Designing a nanobody against Csm2

The target is the bacterial CRISPR system Cms protein Csm2.

Target sequence: MTGNALSLNKQANELGQYFAQGGERDRLSSSQIRNVLDKLQRMKSFDLTKLQLLRPLLAYAAGRHGGKVKELQKISDQAIQMVQNDQHFVNFKNFFEAIVAYHRYHGGK

Starting nanobody, numbered sequentially along its chain: QVQLVESGGGLVQAGGSLRLSCAASGFTGSPIIMAWYRQAPGKEREWVAAIDEDGGNPKYADSVKGRFTISRDNAKNTVYLQMNSLKPEDTAVYYCYVYFGRTYWGQGTQVTVSA

Structure prediction before any mutation:
Amino acid sequence: MTGNALSLNKQANELGQYFAQGGERDRLSSSQIRNVLDKLQRMKSFDLTKLQLLRPLLAYAAGRHGGKVKELQKISDQAIQMVQNDQHFVNFKNFFEAIVAYHRYHGGK
Amino acid sequence: QVQLVESGGGLVQAGGSLRLSCAASGFTGSPIIMAWYRQAPGKEREWVAAIDEDGGNPKYADSVKGRFTISRDNAKNTVYLQMNSLKPEDTAVYYCYVYFGRTYWGQGTQVTVSA
Repeated sequence: MTGNALSLNKQANELGQYFAQGGERDRLSSSQIRNVLDKLQRMKSFDLTKLQLLRPLLAYAAGRHGGKVKELQKISDQAIQMVQNDQHFVNFKNFFEAIVAYHRYHGGK
Repeated sequence: QVQLVESGGGLVQAGGSLRLSCAASGFTGSPIIMAWYRQAPGKEREWVAAIDEDGGNPKYADSVKGRFTISRDNAKNTVYLQMNSLKPEDTAVYYCYVYFGRTYWGQGTQVTVSA
């Protein structure tokens, strides 16, 4: 269980830091996932079909860019498969967005 | 019940070698990320090395490339860090890090490299 909001925030910070680390070839770039982030940010509520369509976009980004984009894709794909209602969707959206925000905080591009 | 148990730390002279292990139990599958971090006294915790679930894509911090090797044994659900050509600046507490649905940290194992 991810626990309360403080635990989710701590996990997102830790993942964001991880994704910002490494050489230029290995570290995550926000441009590599911008299409997915833009589509997720436009979703106002849980929509199973739209959410499931993010999975091939993540896979495409992972295949195109490799490196830590592939790891983010696996994490996100697993999380998407666990979303069954509006509350799960809000938690996933907040978690994904927090990872990206902390990635930038820790010096990612 | 998830547990991460680190071992293999200790005192070693500069130029020596150590092998760290982190046995992970309680997971219902292969962790997506297994990694090592370290923290020297008075410094921020820093990433050292990582390996993905199939073991084919090891990654290293620049400060350890060529000296350290990360590997994993999925049958034992264990990640290893082989540390060669150790330097005093490698002295730190080394932490096992695992991602599987959430993040998990080990308790740490001390590595001390004497001049």

Every structure and binding outcome here comes from computation, and none from experiment.

Step 1. The starting design is the first incumbent. In its CDR2, A50 rests against target Y18, while K59 touches target D26 and K68 and forms a salt bridge with E71. What does A50V/K59D do?

Prediction: Binding is much weaker, with no reliable pose. Aspartate may be repelled by the target's acids, or valine may crowd Y18.

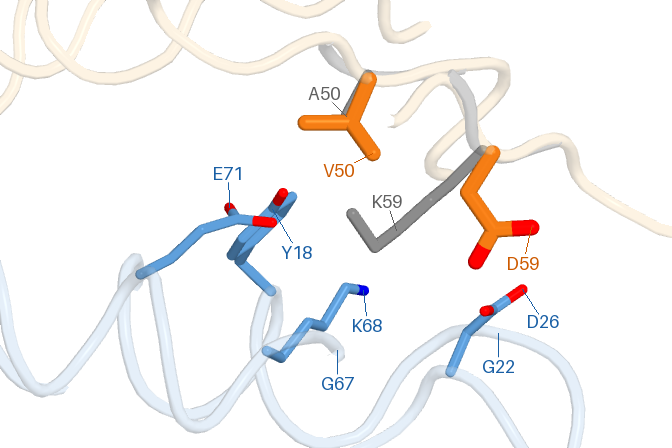
A50V/K59D on the earlier pose near target Y18, D26 and E71, with old side chains gray, new ones orange and target residues blue. Dashes in these pictures mark polar contacts in a single prediction; the discussion ignores those that don't recur across predictions.

Step 2. In CDR3, Y99 lies against target L15 and I75, and G101 grazes target Q11. How does Y99L/G101Y fare?

Prediction: This is a far poorer binder that finds no clear placement. Leucine may cover the hydrophobic patch less well, though the added tyrosine could also be responsible.

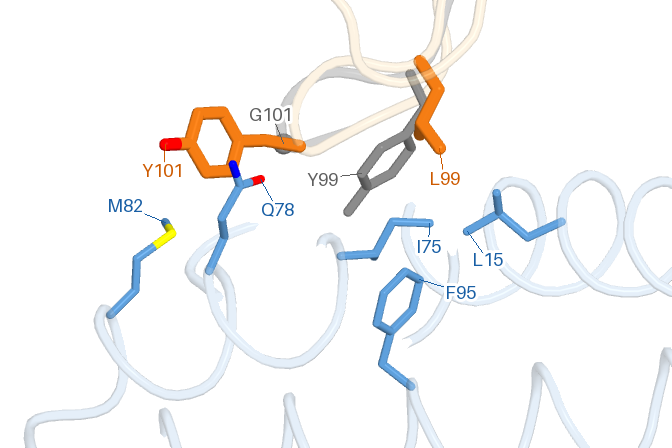
Y99L/G101Y with target L15, I75 and Q78.

Step 3. What if K59T/Y99I replaces both the lysine paired with target E71 and the ring on target L15 and I75?

Prediction: Binding is greatly impaired, and the pose is uncertain. Either shorter side chain might fall short of its partners.

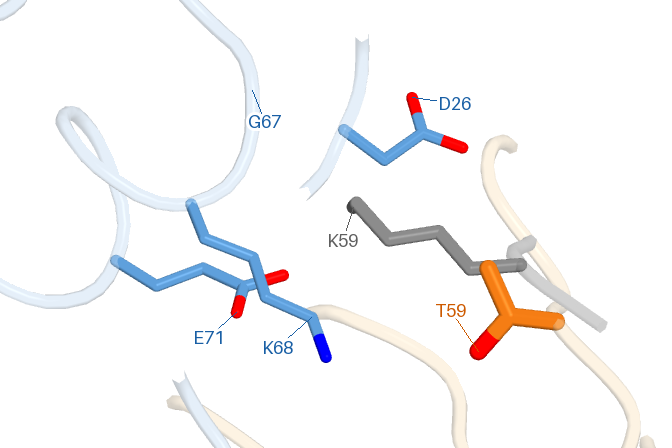
K59T with target D26, K68 and E71.

Step 4. CDR3's Y97 brushes target E14 and L15, while T103 touches target Q11 and L15 and hydrogen-bonds to E14. What follows from Y97N/T103A?

Prediction: Binding is far weaker, without a dependable pose. Alanine has no hydroxyl to offer E14, a plausible cost alongside the loss of the ring at 97.

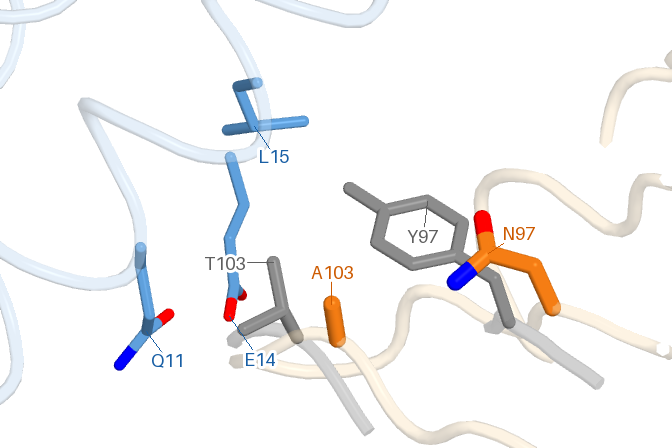
Y97N/T103A with target Q11, E14 and L15.

Step 5. Binder G101 only skims target Q11. What does G101Q do alone?

Prediction: Binding is stronger, and this becomes the incumbent. Q101 lightly touches target Q11 and Q78, while binder E53 stops packing against target K74. These small shifts do not clearly explain the gain.

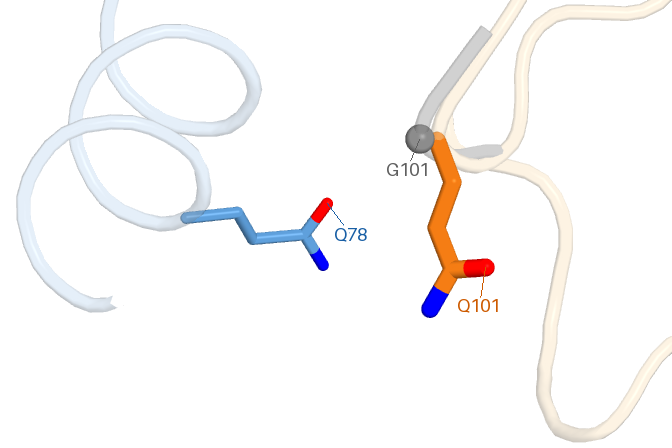
G101Q with target Q78.

Step 6. What happens when Y99G removes the side chain covering target L15 and I75?

Prediction: The swap severely impairs binding and leaves no trustworthy pose. Made alone, it suggests that Y99 is a hydrophobic anchor, although glycine may also loosen the loop.

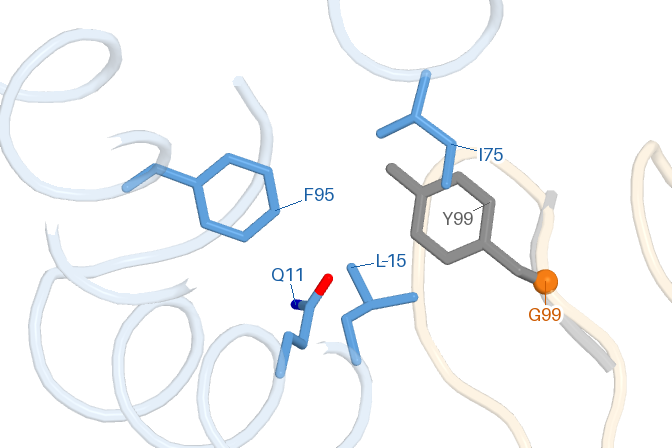
Y99G on the earlier pose near target L15, I75 and F95.

Step 7. CDR1's I32 contacts target E71, K74 and I75, while binder K59 meets target D26, G67, K68 and E71. How does I32E/K59R compare?

Prediction: It is a much poorer binder, with no settled position. Glutamate likely suffers between acidic E71 and nonpolar I75, but arginine's effect cannot be separated.

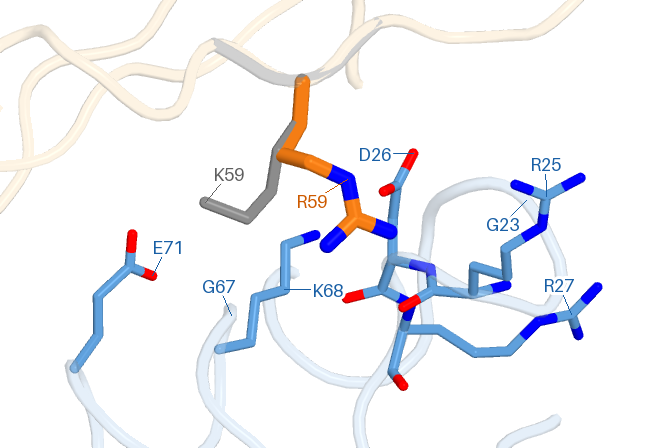
K59R on the earlier pose near target D26, K68 and E71.

Step 8. Binder I32 sits against target E71, K74 and I75, and T103 hydrogen-bonds to target Q11 and E14. What comes of I32T/T103D?

Prediction: Binding is much weaker, and no convincing complex emerges. Threonine offers less nonpolar surface and aspartate would face another acid, so either could hurt.

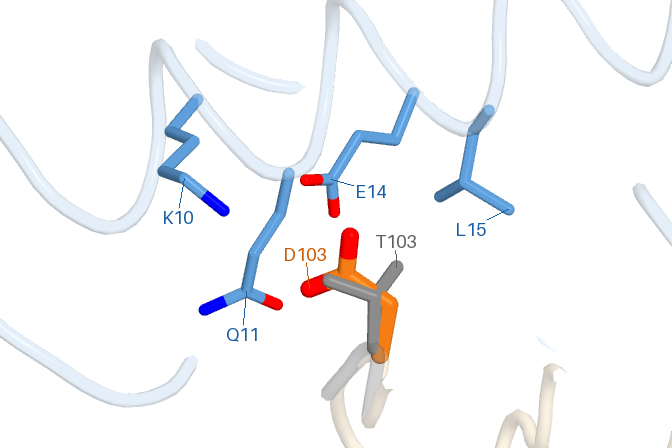
T103D on the earlier pose near target Q11 and E14.

Step 9. CDR1's I33 touches target Y18 and E71, and K59 pairs with that same glutamate. What is the effect of I33V/K59G?

Prediction: Binding is sharply impaired, with the placement unresolved. Trimming both side chains may leave too little contact around E71.

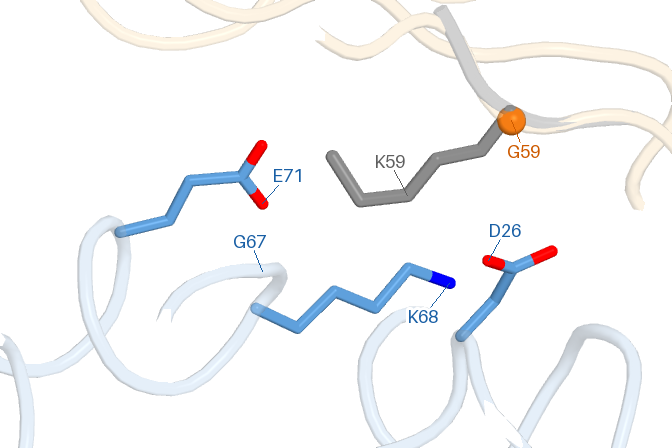
K59G on the earlier pose near target D26, K68 and E71.

Step 10. CDR2's D54 forms a salt bridge with target K70, and binder Y97 scarcely reaches target E14 and L15. What does D54E/Y97W do?

Prediction: The pair improves binding and is carried forward. E54 bridges both target K70 and K74, while W97 hydrogen-bonds to target E14 and packs against E14, L15 and Y18. Glutamate's longer reach and tryptophan's broad ring with its NH donor may both help, despite lost packing at target G67 and between binder T103 and L15.

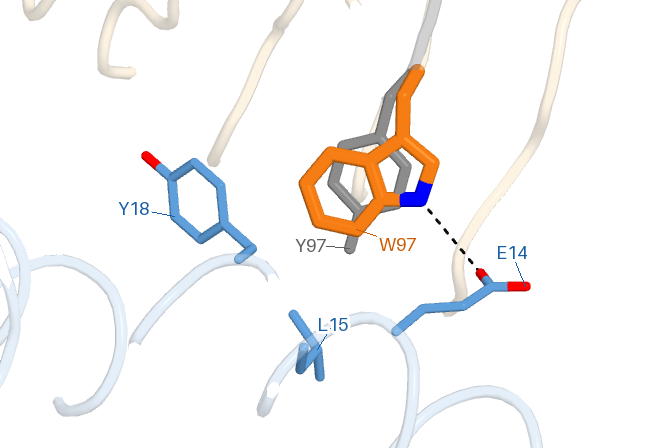
Y97W with target E14, L15 and Y18.

Step 11. Binder W97 and T103 now both hydrogen-bond to target E14. How does W97Y/T103V fare?

Prediction: Binding is far weaker. Y97 touches target Y18 and bonds to the backbone of E14, while V103 packs against target Q11, E14 and L15 and bonds to Q11 through its own backbone. Neither donates to E14's carboxylate, which probably matters more than valine's packing.

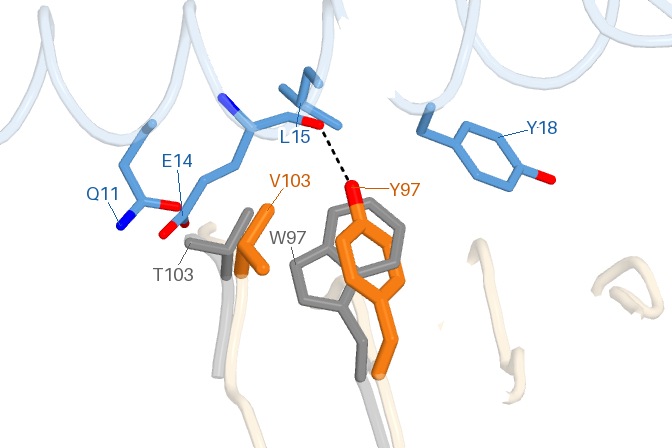
W97Y/T103V with target Q11, E14, L15 and Y18.

Step 12. CDR2's D52 lies against target E71, another acid, and CDR3's F100 has no consistent partner. What follows from D52S/F100P?

Prediction: This better binder becomes the incumbent. S52 hydrogen-bonds to E71, and the backbone of P100 to target Q78, where binder Q101 now packs. Binder K59 shifts its salt bridge from E71 to target D26. Relief of charge repulsion and a stiffer loop are both plausible causes.

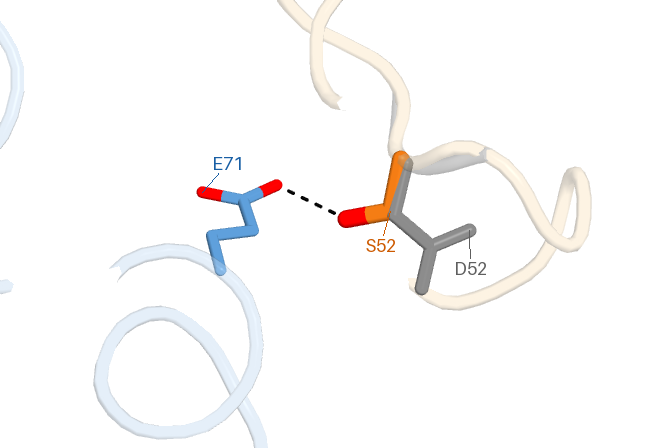
D52S with target E71.

Step 13. Binder I32 still contacts target E71, K74 and I75. What happens with its isomer, in I32L?

Prediction: Binding is much weaker. L32 keeps K74 and I75 but misses E71. Binder K59 loses its bridge to target D26, and T103 its backbone bond to target Q11. Isoleucine's branching near the backbone may help seat the nanobody.

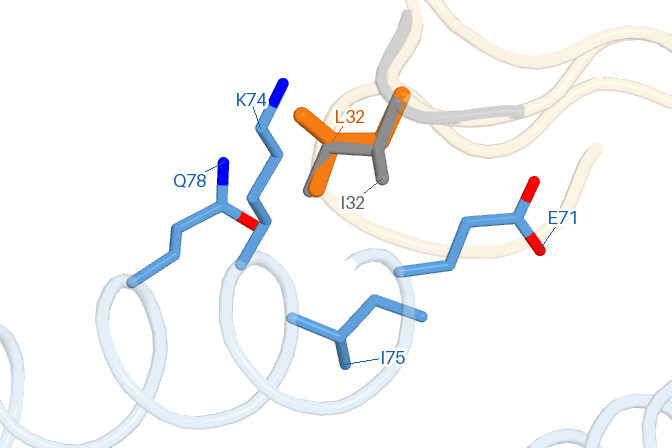
I32L with target E71, K74 and I75.

Step 14. Binder K59 pairs with target D26, and T103 both touches and hydrogen-bonds to target Q11 and E14. How does K59Y/T103S compare?

Prediction: Binding is stronger, and both swaps stay. Y59 lies against target D26 and K68, and S103 keeps both hydrogen bonds. Framework W47 regains target G22, though binder W97 loses some packing. The ring may suit this mixed-charge patch, while a small hydroxyl seems sufficient at 103.

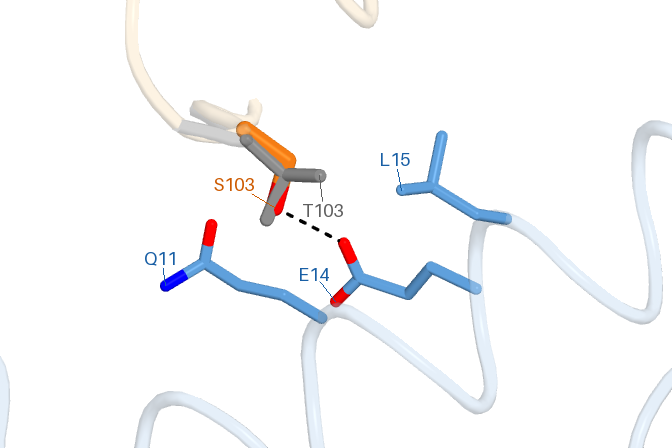
T103S with target Q11, E14 and L15.

Step 15. Binder I33 rests on target Y18 and E71, and S103 bonds to target Q11 and E14. What comes of I33V/S103E?

Prediction: It is a far poorer binder, lacking a credible pose. Repulsion between E103 and target E14 is a likely factor, and valine may also pack less fully.

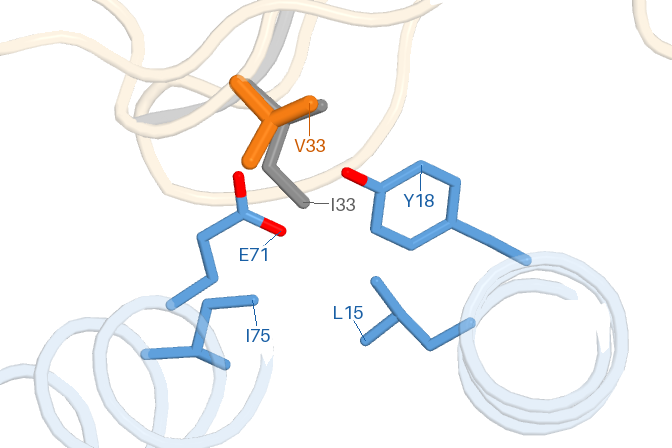
I33V on the earlier pose near target Y18 and E71.

Step 16. Binder Y59 contacts target D26 and K68, and Y99 covers target L15 and I75. What does Y59F/Y99G do?

Prediction: Binding is greatly impaired, and the nanobody cannot be placed reliably. Y99G did this alone earlier, so the step says little about phenylalanine at 59.

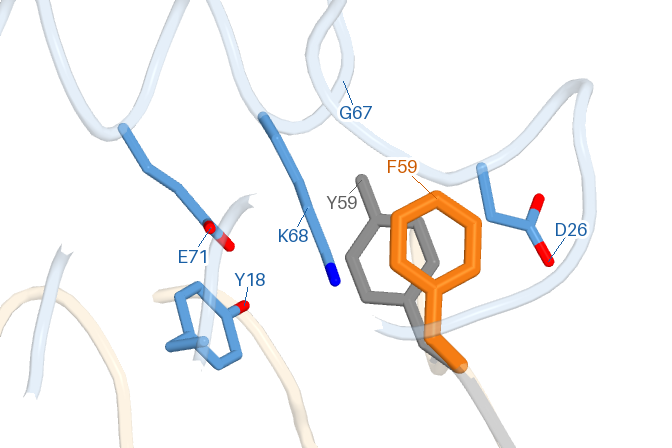
Y59F on the earlier pose near target D26 and K68.

Step 17. Binder I32 meets target E71, K74 and I75, while CDR3's R102 touches target Q11 and hydrogen-bonds to S7. What is the effect of I32L/R102I?

Prediction: Binding is much weaker. L32 retains its neighbors and I102 still touches Q11, but the S7 bond disappears, as does binder P100's bond to target Q78. Those losses may contribute, though I32L was already costly alone.

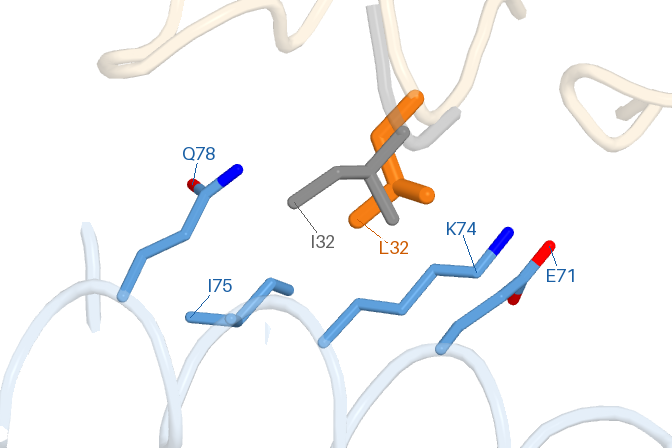
I32L with target E71, K74, I75 and Q78.

Step 18. Binder S52 now just grazes target E71, and Y59 lies on target D26 and K68. How does S52K/Y59Q fare?

Prediction: This is a much poorer binder, even though K52 forms a salt bridge with E71 and bonds to the target backbone at G67, as Q59 does at G23. Losing the ring at 59 and binder E54's bridge to target K70 may outweigh these additions.

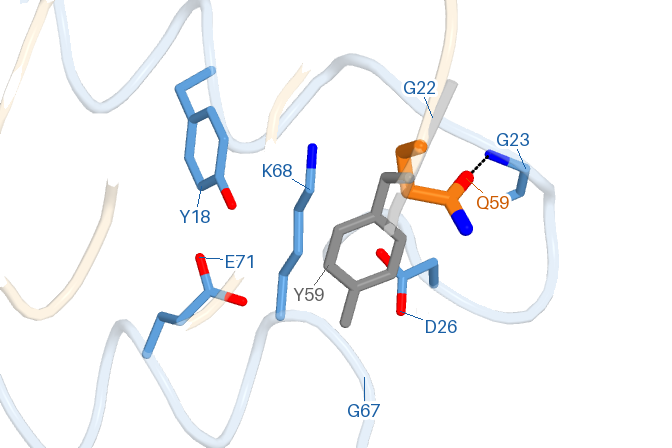
Y59Q with target G23, D26 and K68.

Step 19. With binder S52 at the edge of target E71 and P100's backbone bonded to target Q78, what follows from S52K/P100G?

Prediction: Binding is far weaker. K52 touches E71 without a salt bridge, G100 keeps the Q78 bond, and binder R102 stops packing against target Q11. The contacts explain little, but lysine's bulk or glycine's flexibility could be responsible.

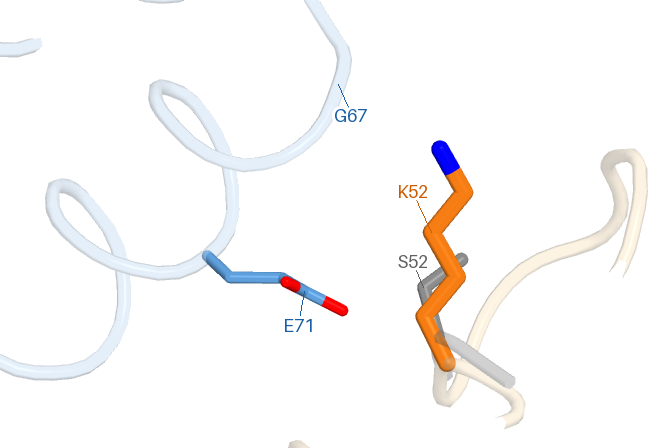
S52K with target G67 and E71.

The best design is the incumbent from step 14, a far better predicted binder than the start. It carries D52S/D54E/K59Y/Y97W/F100P/G101Q/T103S.

Final sequence: QVQLVESGGGLVQAGGSLRLSCAASGFTGSPIIMAWYRQAPGKEREWVAAISEEGGNPYYADSVKGRFTISRDNAKNTVYLQMNSLKPEDTAVYYCWVYPQRSYWGQGTQVTVSA

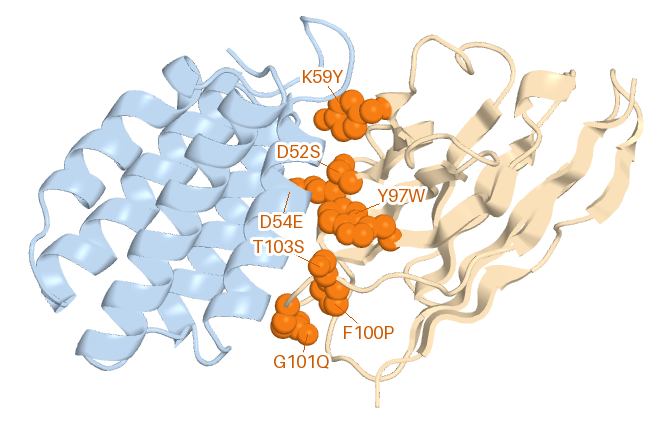
The whole final complex, with the target pale blue, the binder pale orange and side chains that differ from the start as orange spheres.

Against this target, the predictions favor a closely fitted hydrophobic center, with binder Y99 on target L15 and I75, and isoleucine rather than leucine at binder position 32. Single swaps support both, as well as glutamine over glycine at 101. Binder I33 and A50 cover target Y18, and W47 meets target Q21 and G22.

Around that center, the evidence comes mostly from paired swaps and is less certain. The favored design offers hydrogen-bond donors to target E14 through W97, S103 and W105, and acids to target K70 and K74 through E54, aided by E53 at K74. It also has a small neutral residue at 52, tyrosine at 59, proline at 100 and an arginine at 102 that reaches target S7. The predictions argue against acids facing target E14 or E71, lysine at binder position 52, losing the hydroxyl at 103, and stripping the ring from 99.